Q: The target is a haloacid dehalogenase from Paenibacillus: MTGKVYKIPGKKAICFDLNETLIHQGIHFEQAFRSVCSEYAARGLQQDQGEVDSLWDRYQANWQLNKKTRGPSVSFDQLQEQCLQQAIQEQQIPVHQGFAKDFFRLVRQRRMEGKALVHGVENTLRELSRHFKLAIISNSPHNEVMHLLERFQLHAFFPSERIFTAQKLSEKKPGSSLFKTALQTLELTPRQAVMVGNSWKHDVCGAVKAGLDVIWLQTSQGNTKKISRQKLGKRNIYCIQEINQLLELFQ

The starting design is a 68-residue minibinder: MSKTVRKLLEEYKKALAEQPEWTPEIDRLFRRLFIAAMAELAKEGDDGDEERLWRRVDEFIALAERNE

A model of the two together, with the target as the first chain:
Amino acid sequence: MTGKVYKIPGKKAICFDLNETLIHQGIHFEQAFRSVCSEYAARGLQQDQGEVDSLWDRYQANWQLNKKTRGPSVSFDQLQEQCLQQAIQEQQIPVHQGFAKDFFRLVRQRRMEGKALVHGVENTLRELSRHFKLAIISNSPHNEVMHLLERFQLHAFFPSERIFTAQKLSEKKPGSSLFKTALQTLELTPRQAVMVGNSWKHDVCGAVKAGLDVIWLQTSQGNTKKISRQKLGKRNIYCIQEINQLLELFQ
Amino acid sequence: MSKTVRKLLEEYKKALAEQPEWTPEIDRLFRRLFIAAMAELAKEGDDGDEERLWRRVDEFIALAERNE
């Protein structure tokens, strides 16, 4: 395996996204939704599998319609609950008060249970931690981030003061707020930190706007595992396919 | 904006409307749109004011993500 050698100089901290960068989402939203539907059907809420398929289809139709008319004050969670409440009403399914909230609590639980550590993460972080401060910059709720770090025994690499999560929508990536907070807390300039993530919009664009170089993880790209580099504005974007390739960039 | 950017915008908006969460496909469509828009705006303001360019691109994308 041959390719160009890239070394990234001058960094004191490496910031990571969590989901789909260090941790796989093992079960997707539709699968989790259907799983919860099937559990309630087993309890007698619905009569057969055809009703599960119909509920999903109606939920999706309601989502697509209501998403178009959603005002900026309607939260993502509120929209989900409204779309399910509409579908339940349309199908005359007898449910208890607060069913939609309980339903999506279970969906979130199923998605959390399905998460798995990306191959090679622990060894990669162990080696990097010998030379760099490691931080988390995530749009996920703080308590979910803390839970996942503990569950996969990564909390030793990411002490609580180096975990940056949004407390409100305006702080979420691709906005620069979380990156600037991280730099301020770590007492670093943008040139002394690098962002590692899988999302072009949230991680690459977000970090570049905050003045950081970026390592963009593209796990589904190509047959060769060749590290490449491109520019976005005045910042470097290094493309990798596997997380352990980070060790090549900092040696 | 050019026909190329408008076509990419429509593909992005369609994918965003059809799915309940951010997906790798939506992210790829966003990247294509972003790069095309940034390249066109950079040619118009070839003075190197990167912050202004970013602001204009962000404003374009935010407006495009609204329903008109």

Where do they meet?

A: The binder's second helix lies against target W200, which binder D27, F30, R31 and I35 all touch. Its third helix sets W54 against target C205, V208, K209 and L232. The loop after its first helix reaches target F29, W63, R111, K201 and H202. All structures and binding outcomes here are computed, not measured.

Q: Describe the change in predicted affinity from the binder substitutions L16M/F30P/R31K.

A: Predicted affinity falls sharply. Position 16 loses its backbone hydrogen bond to target K67, position 30 leaves target W200 and K201, and K31 only grazes target W216. The pose shifts, perhaps because proline disturbs the second helix. The starting design remains the running best.

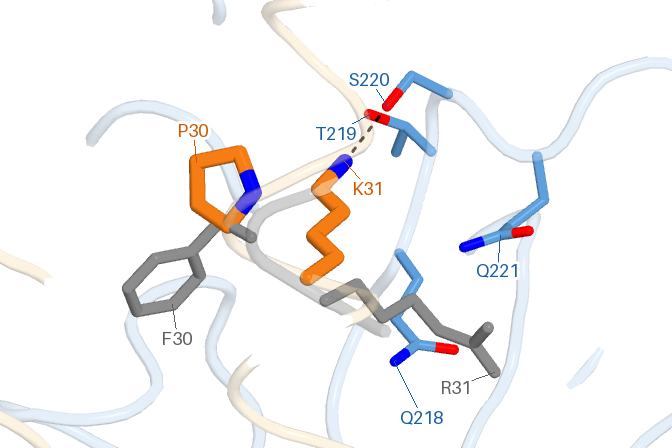
R31K and F30P near target Q218 to Q221, binders overlaid, with old side chains gray, new ones orange and target residues blue. Throughout, dashed lines are the polar contacts of just the one model drawn; the text counts only contacts that most of the models share.

Q: Should F30W/R31V bind worse than the running best?

A: Yes, it is predicted to be far worse. W30 keeps the old contacts and adds target C205, but V31 no longer reaches target W216, and binder F34 loses C205. The larger ring may crowd its neighbour, though neither substitution is isolated.

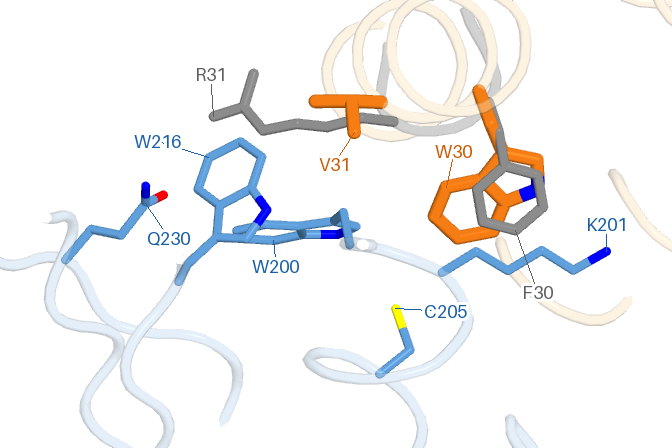
F30W and R31V beside target W200, C205 and W216.

Q: Does A17Y/W22L/F30Q make the binder stick better?

A: No, predicted binding is much worse, and no reliable pose emerges. A17 hardly met the target, whereas W22 and F30 both lay against target K201. Removing both rings plausibly strips away important packing.

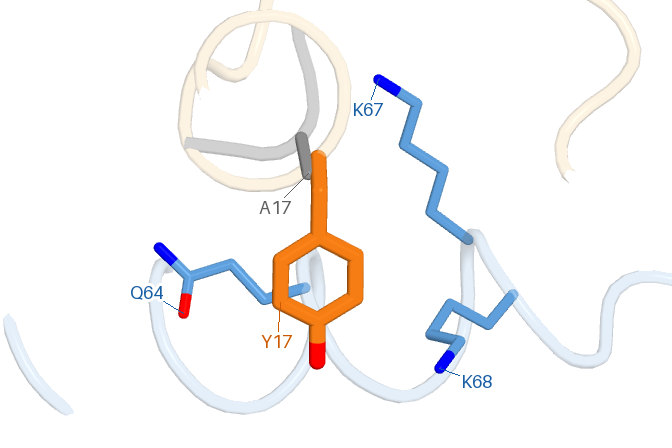
A17Y near target Q64, K67 and K68.

Q: Does P20F/I61M make this a better binder?

A: Yes, the prediction improves, and this mutant becomes the running best. P20 touched target F29 and W63; F20 adds W56, Y59 and Q60. Fuller coverage of this aromatic patch is the likely reason, since position 61 makes no lasting contact either way.

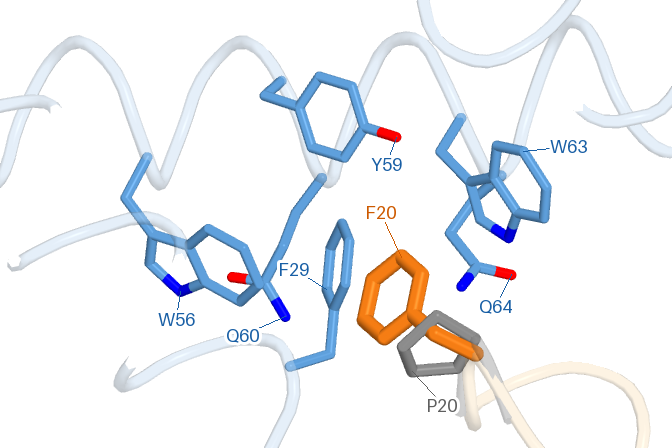
P20F among target F29, W56, Y59 and W63.

Q: What does E18Q/W22D/F30E do to predicted affinity?

A: It drops steeply, and the pose cannot be placed confidently. E18 only brushed target Q64, but the rings at 22 and 30 are gone again. Acids apparently cannot replace their packing, even beside the positive target K201.

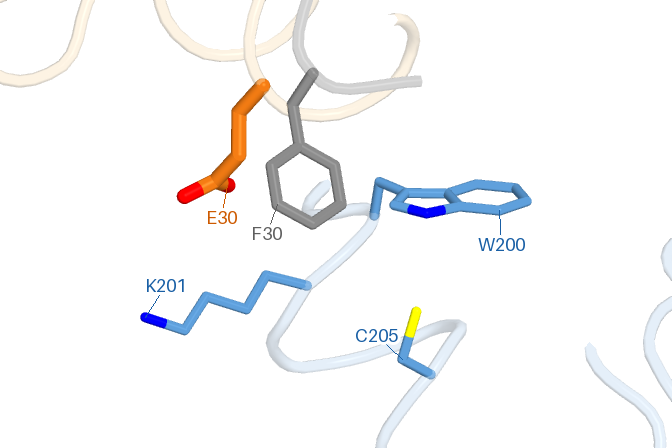
F30E near target W200, K201 and C205.

Q: Should L16V/D27E bind worse than the running best?

A: Yes, far worse in the prediction. V16 loses the bond to target K67. D27 hydrogen-bonded to target S199 and the backbone of W200 and K201; E27 holds only W200. Glutamate may be one carbon too long for that network.

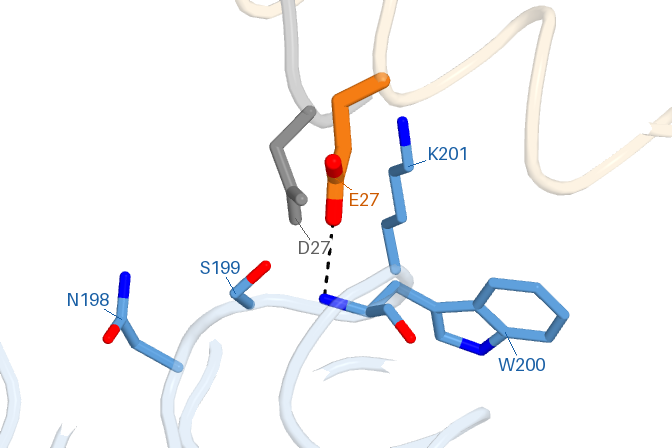
D27E beside target S199, W200 and K201.

Q: Does R31N/F34V make it stick better?

A: No, predicted binding stays roughly level. N31 keeps target W200 but gives up W216, while V34 trades target C205 for W200. Binder W54 picks up C205 and binder M38 reaches target L232, which may compensate.

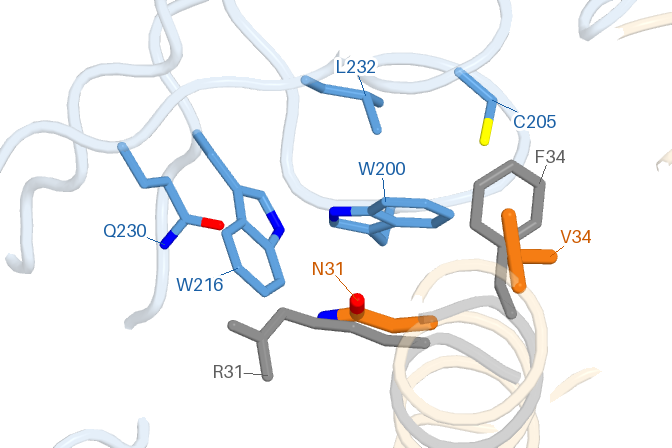
R31N and F34V near target W200, C205 and W216.

Q: Is Q19E/F20L a better binder?

A: No, it is predicted to be no different. Position 19 stays at the fringe, and L20 keeps only target F29 and W63. Phenylalanine's wider reach therefore seems dispensable, which tempers the earlier explanation.

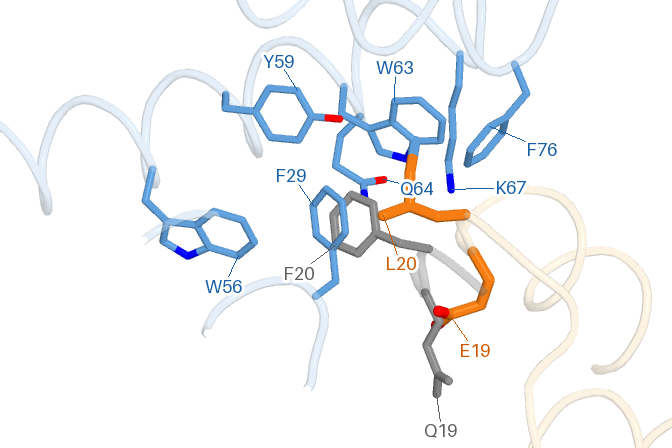
F20L and Q19E near target F29, W63 and K67.

Q: How does predicted affinity respond to F30L/E50R?

A: It falls. L30 keeps target K201 but loses W200, R50 loses the contact with target G233, and the pose shifts. Leucine may lack the flat face needed to span both residues, though the charge reversal could also contribute.

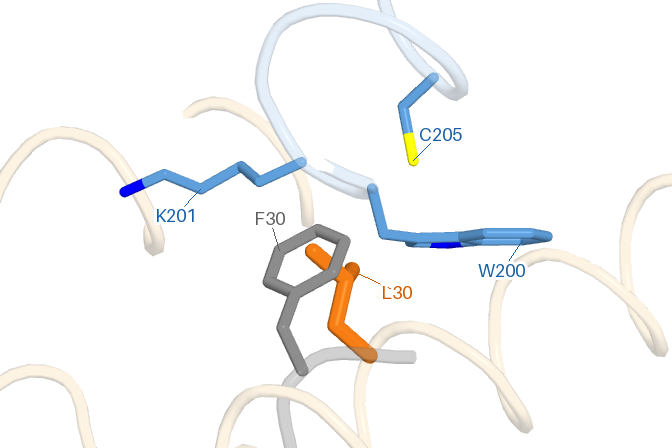
F30L beside target W200, K201 and C205.

Q: Should E21Y/E50A bind worse than the running best?

A: Yes, it is expected to be much worse. Y21 swaps a salt bridge with target R111 for packing on F29, and A50 no longer reaches target G233. Either glutamate, or both, could matter.

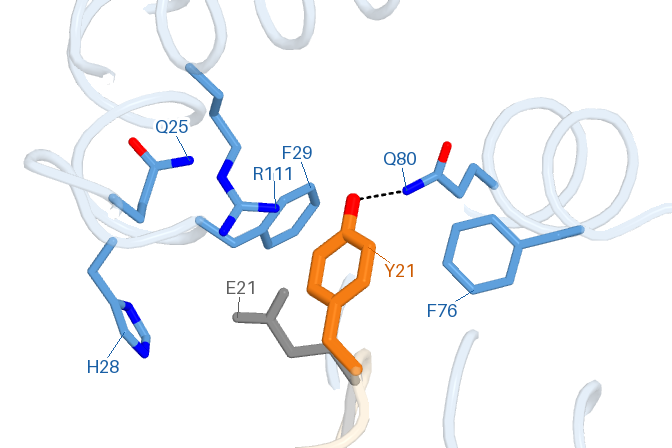
E21Y near target F29 and R111.

Q: Does K7R/F20Q/F30Y make it stick better?

A: No, modelled binding is about the same. Position 7 stays out of contact, and Y30 packs as F30 did. Q20 loses target W56 but keeps F29, Y59 and W63 and hydrogen-bonds to Q60, so this patch accepts a polar side chain.

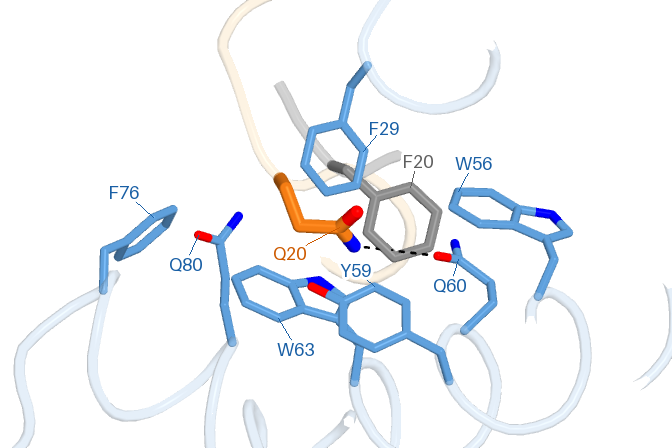
F20Q among target F29, Y59, Q60 and W63.

Q: Does R31W/F34W make a better binder?

A: No, a far worse one by prediction. W31 still touches target W200 and W216, while W34 exchanges target C205 for W200 and L232. The contacts do not explain the loss; crowding around W200 is one possibility.

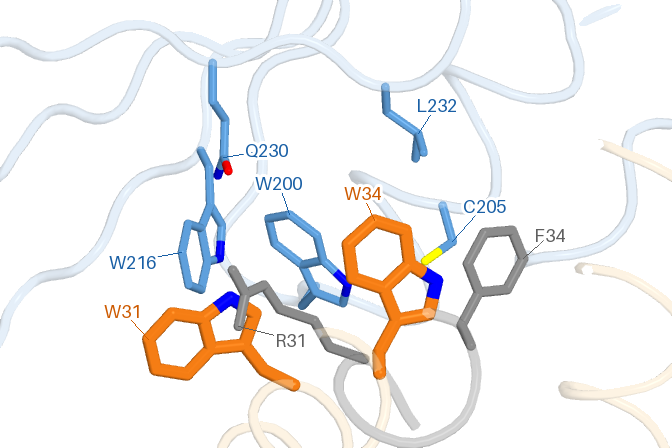
R31W and F34W around target W200, W216 and L232.

Q: Describe the change in predicted affinity from F20Q/F34S/I35L.

A: Predicted affinity rises, making this mutant the running best. Q20 hydrogen-bonds to target Y59 and Q60. S34 only grazes target W200, L35 packs there as I35 did, and binder W54 takes over target C205 from F34. An earlier Q20 mutant was level, so the second-helix substitutions may contribute, but none is isolated.

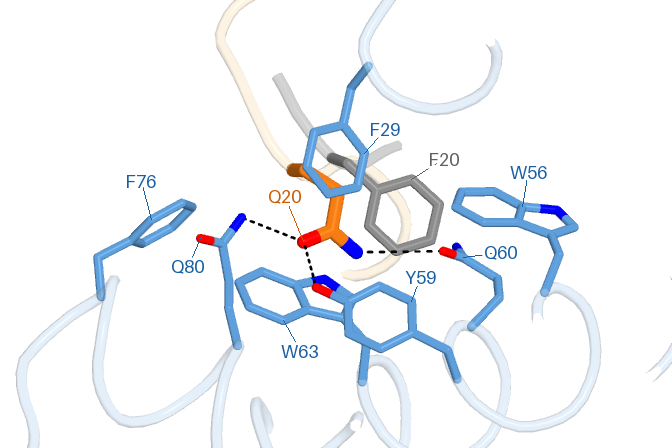
F20Q with target F29, Y59, Q60 and W63.

Q: Should Q20P/L35I/M61I bind worse than the running best?

A: Yes, the predicted loss is large. P20 touches only target W63, losing F29 and both hydrogen bonds, while contacts at 35 and 61 are unchanged. This mutant is the starting design plus S34, so serine seems insufficient without the other substitutions.

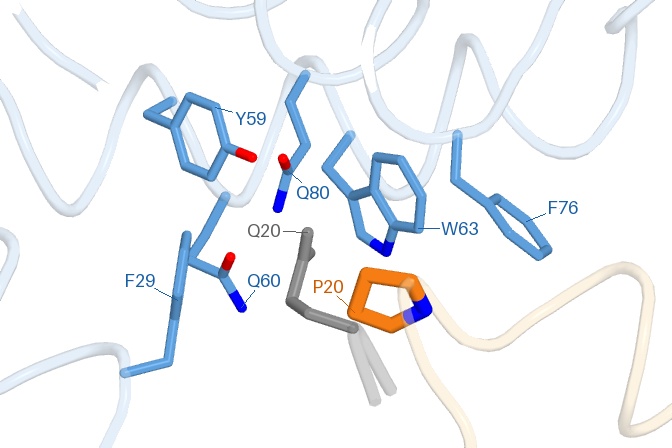
Q20P near target Y59, Q60 and W63.

Q: Does P24A/F30Y/E44R make it stick better?

A: No, predicted binding stays about where it was. Positions 24 and 44 make no lasting target contact, and Y30 again lies on target W200 and K201. Tyrosine preserves phenylalanine's ring, which probably explains the tolerance.

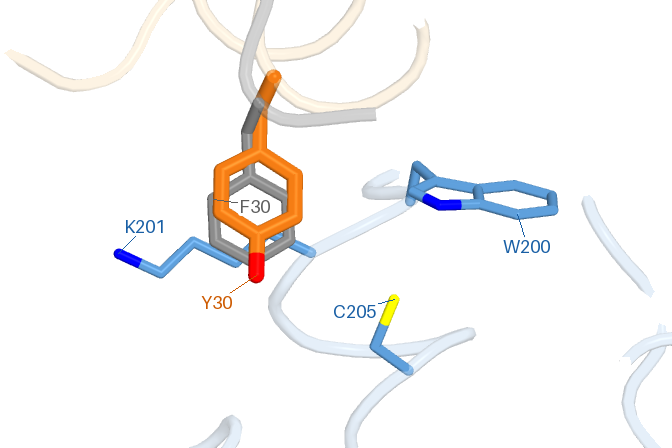
F30Y against target W200 and K201.

Q: Is S34Q/D46L a better binder?

A: No, it is computed to be comparable. Position 46 stays out of contact. Q34 gains a hydrogen bond to target W200, but binder L35 loses W200 and binder W54 loses target C205, so the effects may cancel.

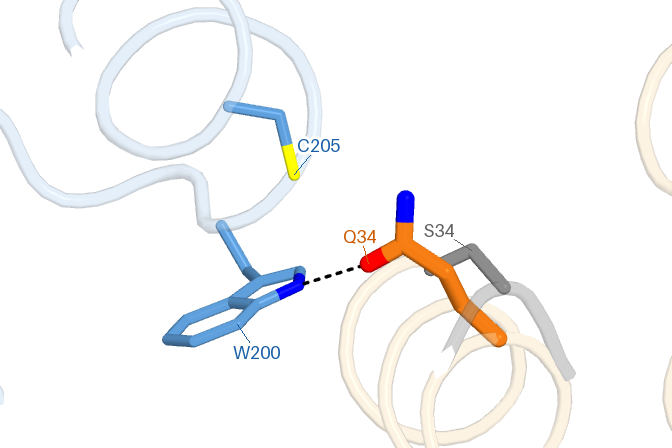
S34Q beside target W200 and C205.

Q: What happens to predicted affinity with L16Y/E18W/D27Q?

A: It falls. Y16 keeps the backbone bond to target K67 and adds packing, while W18 trades a backbone bond to target Q60 for packing on Q64 and K68. Q27 bonds to the backbone of target N198 and W200 but loses the bonds to S199 and K201. Again, a longer side chain seems to fit less well here.

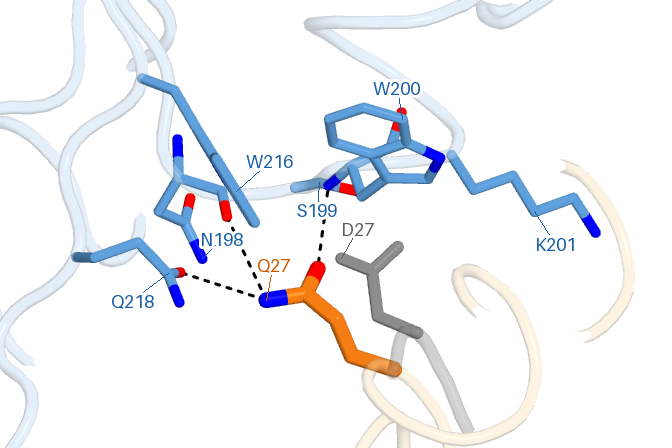
D27Q near target N198, S199, W200 and K201.

Q: Should Q20W/D27W/R31W bind worse than the running best?

A: Yes, it is predicted to be far worse, and it adopts another pose. W20 packs on target W56, Q60 and W63 without glutamine's hydrogen bonds, W27 makes no lasting contact, and W31 leaves target W200 for residues around Q218. Losing the D27 network while adding so much bulk probably displaces the binder.

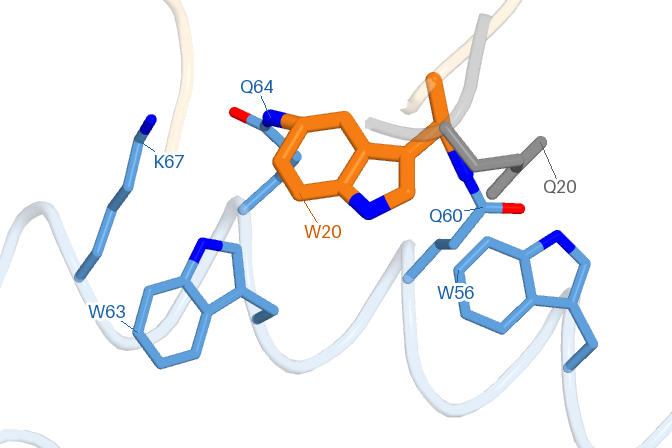
Q20W near target W56, Q60 and W63, with old and new binders overlaid.

Q: Which design comes out best overall?

A: The one carrying P20Q/F34S/I35L/I61M, which has a confidently modelled interface and is predicted to bind better than the start: MSKTVRKLLEEYKKALAEQQEWTPEIDRLFRRLSLAAMAELAKEGDDGDEERLWRRVDEFMALAERNE

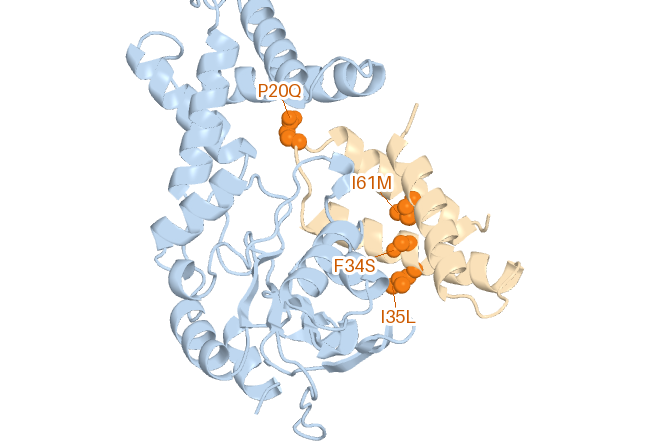
The final complex, target pale blue and binder pale orange, with substituted side chains as orange spheres.

Q: What does this target want from a binder?

A: Every mutant combines substitutions, so these preferences are inferences. Around target S199 to H202, the predictions favor a short hydrogen-bonding aspartate at binder position 27, phenylalanine or tyrosine at 30, and tryptophan at 22. Arginine at 31 and leucine at 35 pack on target W200, though asparagine at 31 is tolerated, and 34 needs no ring. At the target's F29, Y59 and W63 patch, position 20 suits glutamine, phenylalanine or leucine.

The predictions also favor keeping binder L16 by target K67, binder E21 paired with target R111, and binder E50 by target G233. Binder W54 and the salt bridges from D58 and E65 to target K209 and K201 belong to the interface but are never varied. The predictions argue against lengthening 27, removing the rings at 22 and 30, restoring proline at 20, or crowding target W200 with extra tryptophans.